Editing a minibinder against endoribonuclease YbeY

Our target is endoribonuclease YbeY from Alphaproteobacteria.

The target sequence: MIEIEVEAEAWTGALPDAEAIVERAARVAQGTVEGNIVVLLTDDDAVRELNARFRDKDKPTNVLSFPAPENAAPHLGDIVLAYGVCATEAEAQGKTLADHLSHLVVHGVLHLLGRDHEDDAEAEEMEAEEREILAQIGVADPYASEQQD

The starting binder: RLRAIARQFLENVLRSGVRFDDQAEFERAFDEYLRDVSGYDEEYAGSESAQLWALIMWRRYERALQ

Predicted starting complex, target first:
């Protein structure tokens, strides 16, 4: 089950369909894995506080994943997105906010499922999974131009 | 389940009129509530997920009282 909390109204102001976009992306990324996922559409201040508290980084980021403890079934975890960072990135990269949101949701779900990108091999494998999932929902390869950078 | 528990906690707080001096006090109260209603699971209470939801409920609490 995909549950969505809109904590920052800017998300639905920019994307009236934000909840449907999130549900579709998360559901395909979760695939046949059982459990519920909560996605929180929030602001940069909330994500900055979480990033500082749990990741020892005092800077904004686009998405954070919070895996649930194994004995918290059926809860798989929570994904938190920062509106301002996401909107700025989408504009800078020439993507729609909808496509960028879809990508970041898929990315966050894969982290909840145990994917990691600590080294180059893991990063490439995860990116390949993301491309395959996003293709299923009609979102262009998010890494086509960024791989040259 | 955690989402529903967190929402219920905030609803109880707002209905009862209980006030908190700061975020830390609010978060401790939520943690105690979570232990009481969840049948207490030490790994679940105090987890990063529980702390995330405490933060979210604190932000809603602040907005509701402004």
């Amino acid at each position: 089950m995909i549950e969505i909390e809109v904590e920052a109204e800017a998300w639905t102001g920019a994307l009236p369909d934000a909840e449907a976009i999130v549900e579709r992306a998360a559901r395909v990324a979760q695939g046949t894995v059982e459990g519920n996922i909560v996605v929180l559409l929030t602001d940069d201040d909330a994500v900055r506080e979480l990033n500082a508290r749990f990741r020892d980084k005092d800077k904004p980021t686009n998405v954070l994943s919070f895996p649930a403890p194994e004995n918290a079934a059926p809860h798989l975890g929570d994904i938190v997105l920062a509106y301002g960072v996401c909107a700025t990135e989408a504009e800078a990269q020439g993507k729609t906010l909808a496509d960028h949101l879809s990508h970041l949701v898929v990315h966050g779900v894969l982290h909840l499922l145990g994917r990691d990108h600590e080294d180059d091999a893991e990063a490439e494998e995860m990116e390949a999974e993301e491309r395959e999932i996003l293709a299923q929902i009609g979102v262009a390869d998010p890494y086509a131009s960024e791989q040259q950078d | 389940r955690l989402r529903a528990i967190a929402r219920q906690f905030l609803e109880n707080v707002l209905r009862s009129g209980v006030r908190f001096d700061d975020q830390a006090e609010f978060e401790r109260a939520f943690d105690e509530y979570l232990r009481d209603v969840s049948g207490y699971d030490e790994e679940y209470a105090g987890s990063e997920s529980a702390q995330l939801w405490a933060l979210i409920m604190w932000r809603r609490y602040e907005r509701a009282l402004q």

Every structure and effect we discuss comes from prediction, and none has been confirmed by experiment.

We begin with Tyr44Asn+Ile56Glu, a predicted loss against the starting design. The binder's Tyr44, in helix 3, rests on the target's Pro69 and Ala72, and its Ile56, in helix 4, rests on the target's Glu7 and Leu40. The mutant has no reliable docked structure, so we cannot see new contacts. Plausibly, an acid is unwelcome beside a glutamate and a leucine, though losing the ring may also matter. The starting design remains the current lead.

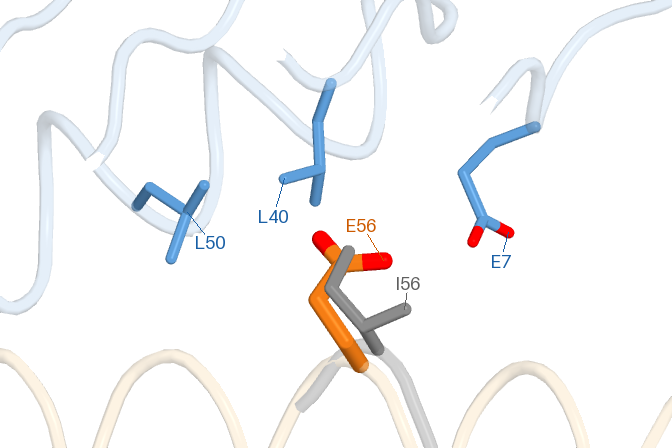
Ile56Glu near target Glu7, Leu40 and Leu50, with the old side chain gray, the new one orange and target residues blue. In every panel, a dashed line is a polar contact in that particular model; the text goes by what most predictions agree on, which may be fewer bonds.

Next comes Arg3Asn+Arg60Lys, which leaves the score essentially unchanged. In binder helix 1, position 3 trades salt bridges with the target's Glu3 and Glu5 for a hydrogen bond to Glu3. In helix 4, Lys60 still pairs with target Glu5 but releases Glu7. The binder's Arg7 and Arg59 pick up Glu3 and Glu7 respectively, which may compensate. Neither edit is kept.

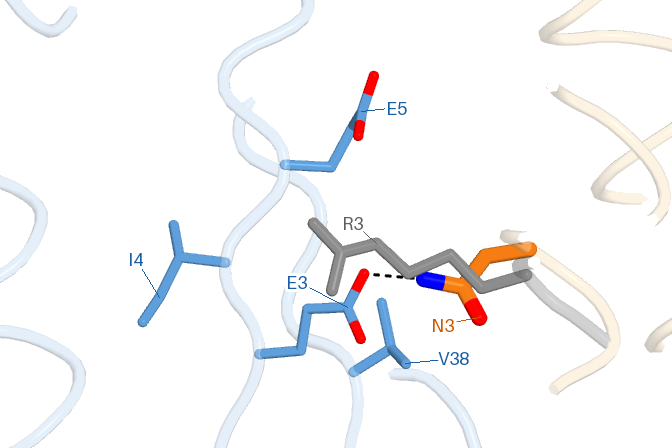
Arg3Asn beside target Glu3, Ile4, Glu5 and Val38.

Arg1Ser+Arg7Lys is computed to be favorable. Neither residue at the binder's first position makes a lasting contact, and Lys7 forms the same salt bridge to target Glu5 as the arginine did. The contacts therefore don't explain the gain. This mutant becomes the current lead.

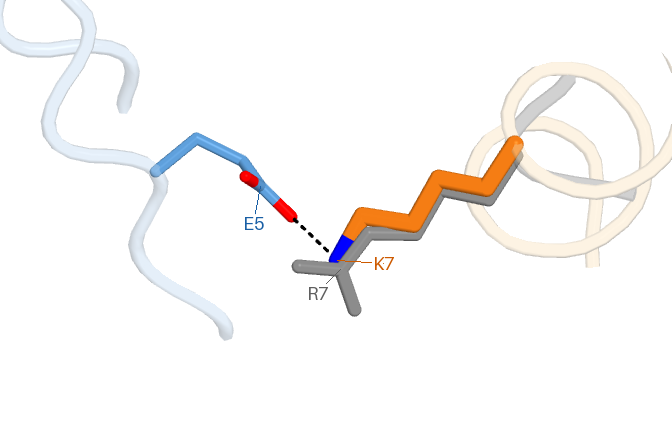
Arg7Lys beside target Glu5.

With Tyr44His+Trp53Lys we get a large predicted loss, and the current lead stays. The binder's Trp53, in helix 4, lies against the target's Glu5, Val38 and Leu40 and hydrogen-bonds to Asp78. Lysine cannot supply that broad, flat surface, and histidine offers target Pro69 and Ala72 a smaller ring than tyrosine. Either could be responsible, but the mutant's placement is too uncertain to tell.

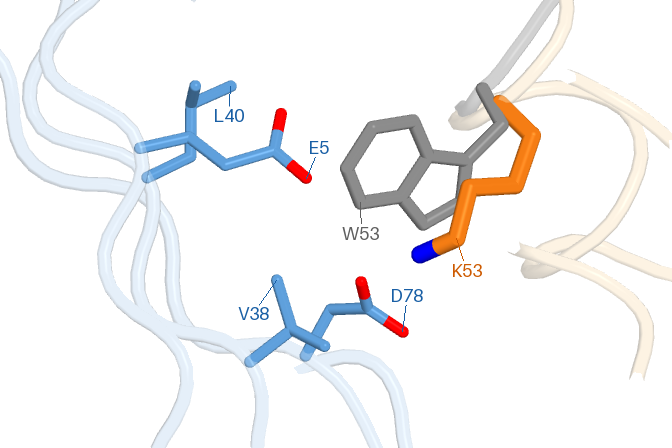
Trp53Lys among target Glu5, Val38, Leu40 and Asp78.

Leu52Val+Leu55Asn comes out about level with the current lead. Both positions are in binder helix 4. Leu52 reaches the target's Leu50, Phe66, Asp78 and Val80, whereas the shorter valine touches Phe54 and Phe66. Asn55 gives up target Glu49, keeps Leu50, and adds Phe54 and a hydrogen bond to Arg53. The new contacts seem to balance the old, and we keep neither edit.

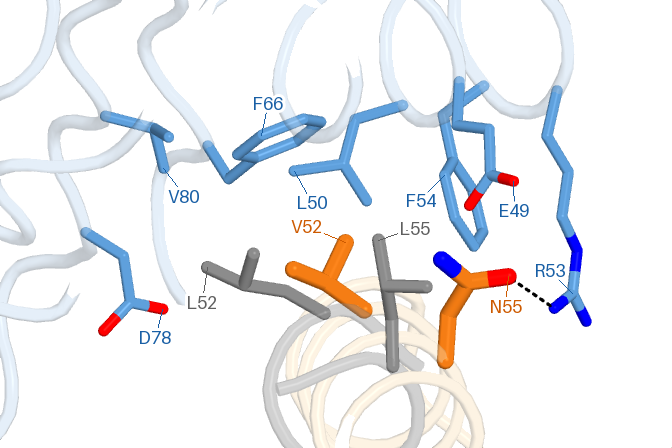
Leu52Val+Leu55Asn with target Glu49, Leu50, Arg53, Phe54, Phe66, Asp78 and Val80.

Now take Glu27Lys+Gln51His, which is inferior by the score. The binder's Glu27, in helix 2, forms a salt bridge with target Arg53, and lysine loses it. His51, in helix 4, retains the glutamine's contact with target Phe54 and adds Arg53. The charge reversal is the likelier culprit, although it isn't tested alone. We discard both.

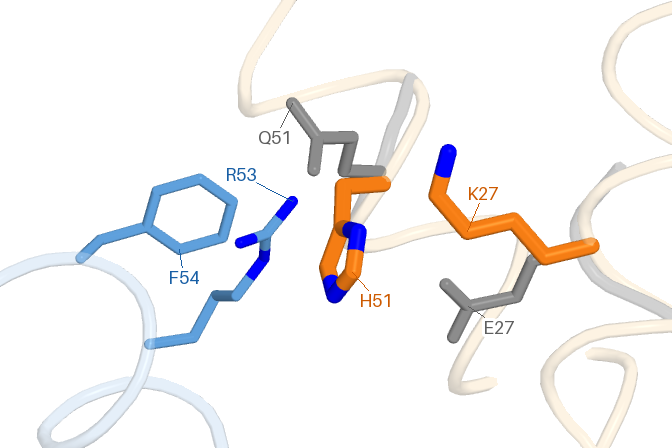
Glu27Lys+Gln51His near target Arg53 and Phe54.

Asp41Ser+Leu52Ala brings a predicted gain. Ser41, in a binder loop, preserves the hydrogen bond to target Asn71 while removing a negative charge near an acidic protein. Ala52, like the valine earlier, touches only the target's Phe54 and Phe66. Elsewhere, the binder's Ser49 gains a hydrogen bond to the backbone of Phe66, and its Ser1 gains one to target Glu3. Perhaps a small side chain lets helix 4 settle closer, but we cannot divide the credit. Both edits enter the current lead.

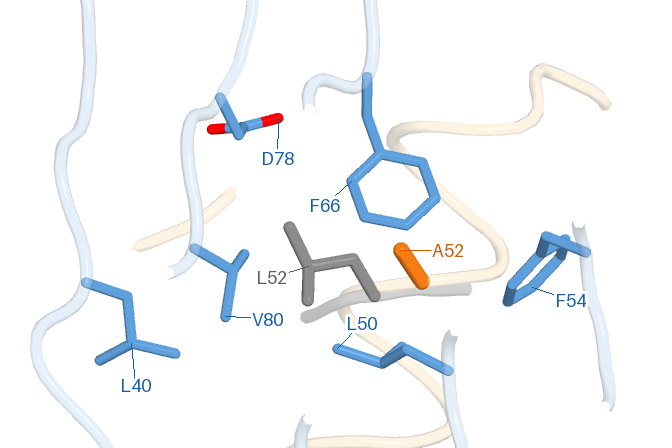
Leu52Ala among target Leu40, Leu50, Phe54, Phe66, Asp78 and Val80.

Ile56Met+Arg60His is computed to be strongly unfavorable and is set aside. The binder's Ile56 now sits on target Leu40 and Leu50; methionine keeps Leu40 but leaves Leu50 for Glu7 and Thr42. His60 hydrogen-bonds to target Glu5 and touches Glu7, yet the arginine's salt bridges to them are gone. A short, mostly neutral histidine is probably a poor partner for these acids.

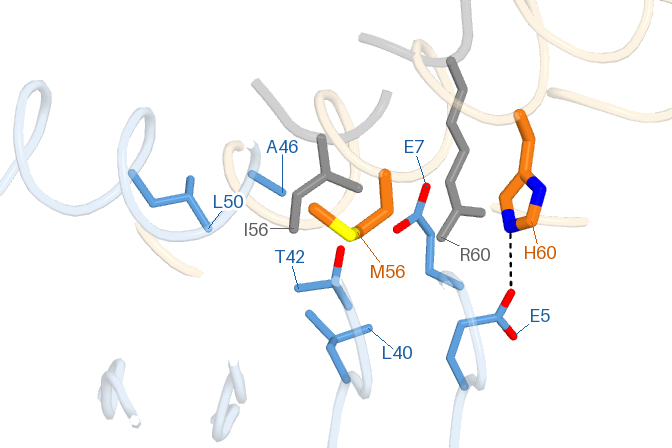
Ile56Met+Arg60His with target Glu5, Glu7, Leu40, Thr42, Ala46 and Leu50.

For Glu48Leu+Arg60His, the predicted loss is also large. The binder's Glu48, early in helix 4, leans on target Phe54 and pairs with Arg55, and leucine preserves only the Phe54 contact. His60 now hardly reaches target Glu5 and Glu7. Losing charge pairs at both ends of the helix is a reasonable explanation. The current lead is unchanged.

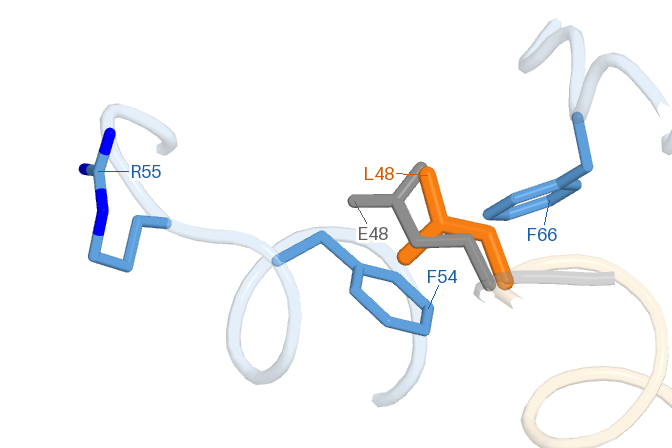
Glu48Leu near target Phe54, Arg55 and Phe66.

Leu55Val+Ile56Phe falls far below the current lead by the score and is dropped. Val55 keeps the target's Glu49 and Leu50 but no longer reaches Arg53. Phe56 holds target Leu40 and Leu50 and extends to Val80, while the binder's Ser49 loses its hydrogen bonds to the backbone of target Phe66 and Pro67. The bulky ring may be displacing the helix.

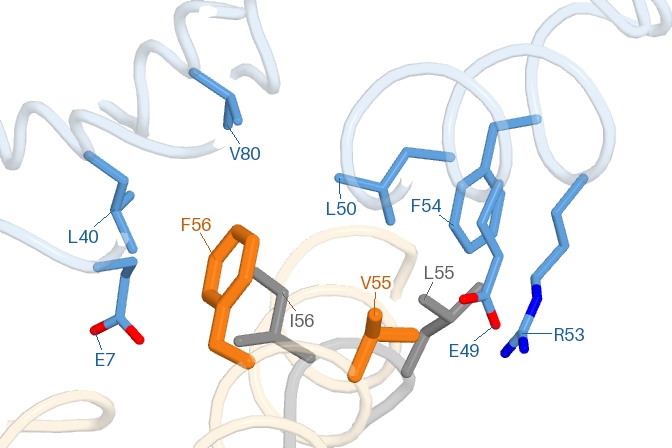
Leu55Val+Ile56Phe with target Glu7, Leu40, Glu49, Leu50, Arg53, Phe54 and Val80.

Lys7Asn+Ile56Met gives a large predicted loss, so neither edit survives. Asn7 only grazes target Glu5, where lysine made a salt bridge. Met56 again leaves target Leu50, spreading over Glu7, Leu40, Thr42 and Ala46, and binder Ser49 loses its hold on the target backbone. Notice that touching more residues need not mean fitting better.

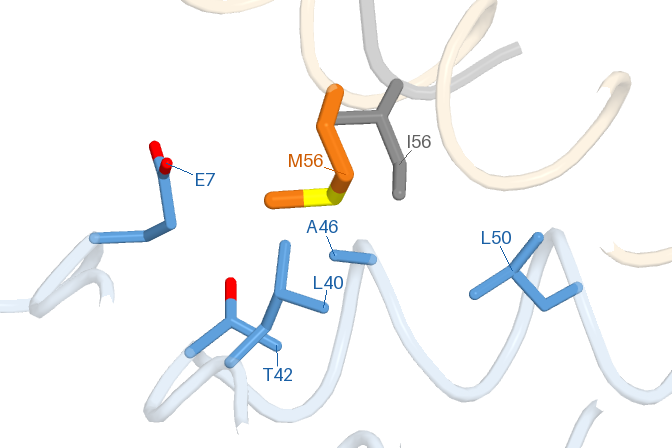
Ile56Met among target Glu7, Leu40, Thr42, Ala46 and Leu50.

We return to Arg3Asn+Arg60Lys, and on the current lead it is computed to be very unfavorable. As before, Asn3 keeps just a hydrogen bond to target Glu3, here giving up packing on Glu5 and Val38 along with the salt bridges. Lys60 again releases target Glu7. This time no other binder residue forms a replacement salt bridge, which may be why a formerly neutral pair now costs so much. We leave it behind.

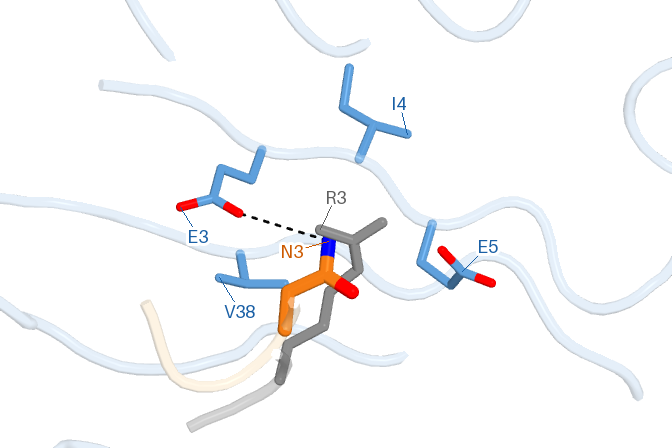
Arg3Asn beside target Glu3, Ile4, Glu5 and Val38.

Glu48Asp+Leu55Phe is markedly inferior by the score and is not retained. Asp48 keeps its charge and touches target Phe54, but loses the bridge to Arg55, presumably because it is too short. Phe55 contacts the target's Glu49 and Leu50 without Arg53, and binder Arg59 lets go of that same Glu49. The right charge seems to need the right reach.

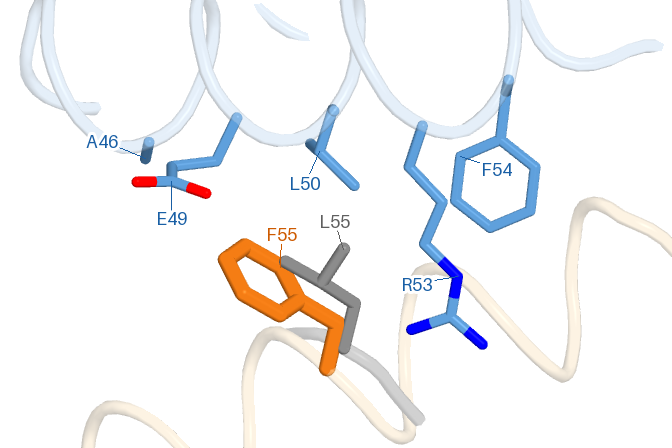
Leu55Phe near target Ala46, Glu49, Leu50, Arg53 and Phe54.

A predicted loss follows from Glu43Asp+Leu55Thr. In binder helix 3, Glu43 rests against target Asn71, whereas aspartate scarcely meets Asn71 or Pro69. Thr55 keeps target Leu50 and hydrogen-bonds to Arg53 but loses Glu49. Asn55 made a similar bond in a neutral mutant, so polarity alone is an unlikely explanation; reduced packing at both sites may be. The current lead stands.

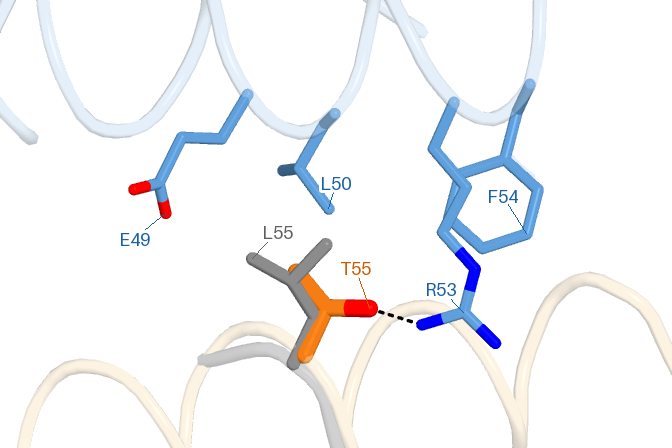
Leu55Thr near target Glu49, Leu50, Arg53 and Phe54.

Ser1Arg+Lys7Leu is computed to be unfavorable. Restoring arginine at the binder's tip removes the hydrogen bond to target Glu3, and leucine cannot replace the salt bridge to Glu5. Neither new side chain settles on the target, and binder Ser49 again loses its bonds to the target backbone. Helix 1 appears to benefit from these polar links, and we keep them.

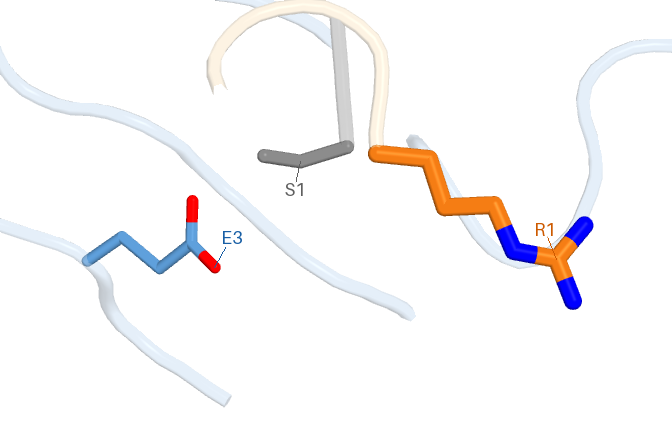
Ser1Arg near target Glu3.

The single edit Glu48Pro is inferior by the score, so the glutamate stays. Proline only brushes target Phe54 and Phe66 and cannot pair with Arg55. Here we can assign the loss to one binder position. Proline may also disturb the backbone, but the missing salt bridge is common to all the replacements we have seen there.

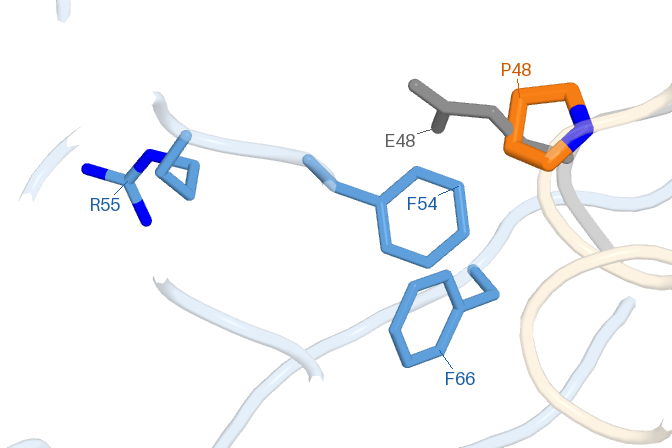
Glu48Pro near target Phe54, Arg55 and Phe66.

Arg3Leu+Leu55Met yields a predicted gain. Leu3 forgoes the salt bridges but lies against the target's Glu3, Glu5 and Val38, suggesting that nonpolar packing can serve here in place of charge. Flexible Met55 keeps target Glu49, Leu50 and Arg53 and adds Phe54. Meanwhile, binder Trp53 gains target Leu40, and binder Arg59 pairs with Glu7. Either edit could drive the gain, and both join the current lead.

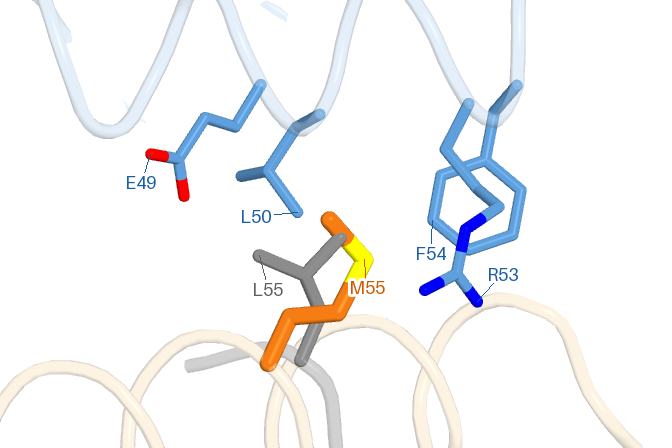
Leu55Met against target Glu49, Leu50, Arg53 and Phe54.

Gly46Arg, on its own, is superior by the score and is carried forward. Neither side chain in this helix 3 position makes a persistent target contact. Nearby, binder Tyr44 gains a hydrogen bond to target His75, while binder Glu43 stops packing against Asn71. Replacing glycine might steady the helix, or positive charge might suit the acidic target, but direct contacts don't account for the result.

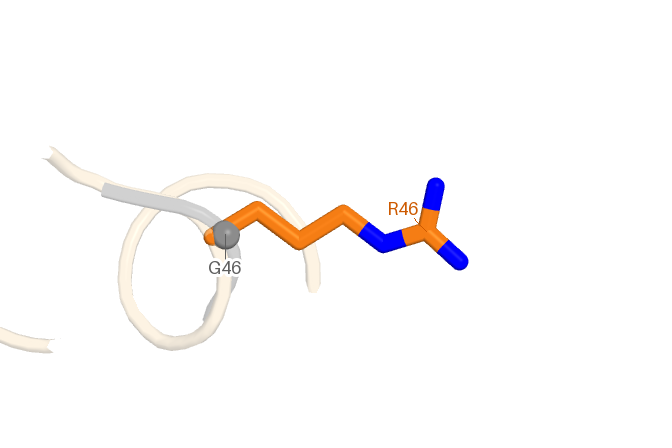
Gly46Arg, with no target residue close enough to be drawn.

That mutant is the best overall, far superior to the start by the score and with a confidently predicted interface. It carries Arg1Ser+Arg3Leu+Arg7Lys+Asp41Ser+Gly46Arg+Leu52Ala+Leu55Met.

Its sequence: SLLAIAKQFLENVLRSGVRFDDQAEFERAFDEYLRDVSGYSEEYARSESAQAWAMIMWRRYERALQ

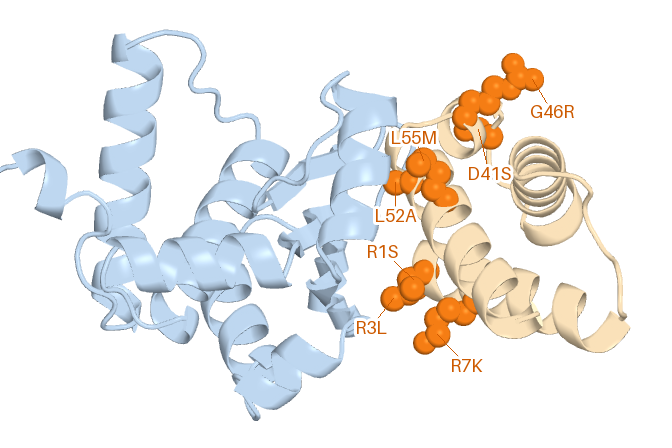
The final complex, with the target pale blue, the binder pale orange and side chains that differ from the start as orange spheres.

So what does this target want? The predictions favor a largely nonpolar center on binder helix 4: Trp53 over target Val38 and Leu40, hydrogen-bonded to Asp78; compact Ile56 on Leu40; small Ala52 against Phe66; and flexible Met55 across Glu49, Leu50, Arg53 and Phe54. Binder Ser49 adds hydrogen bonds to the target's Asp78 and the Phe66 backbone, while binder Tyr44 covers target Pro69, Ala72 and His75.

Around that center, they favor complementary charges with enough reach. The binder's Lys7, Arg59, Arg60 and Arg63 meet an acidic stretch formed by target Glu5, Glu7, Asp43 and Glu49, and its Glu27 and Glu48 meet target Arg53 and Arg55. Leucine suits binder position 3, serine positions 1 and 41, and arginine position 46.

The predictions argue against removing the binder's aromatics at 44 and 53, putting acidic, longer or bulkier residues at 56, neutralizing 7 or 60, reversing the charge at 27, or replacing Glu48. Most of that evidence comes from paired edits, so treat it as provisional, and remember that the same edits can fare differently once the rest of the binder changes.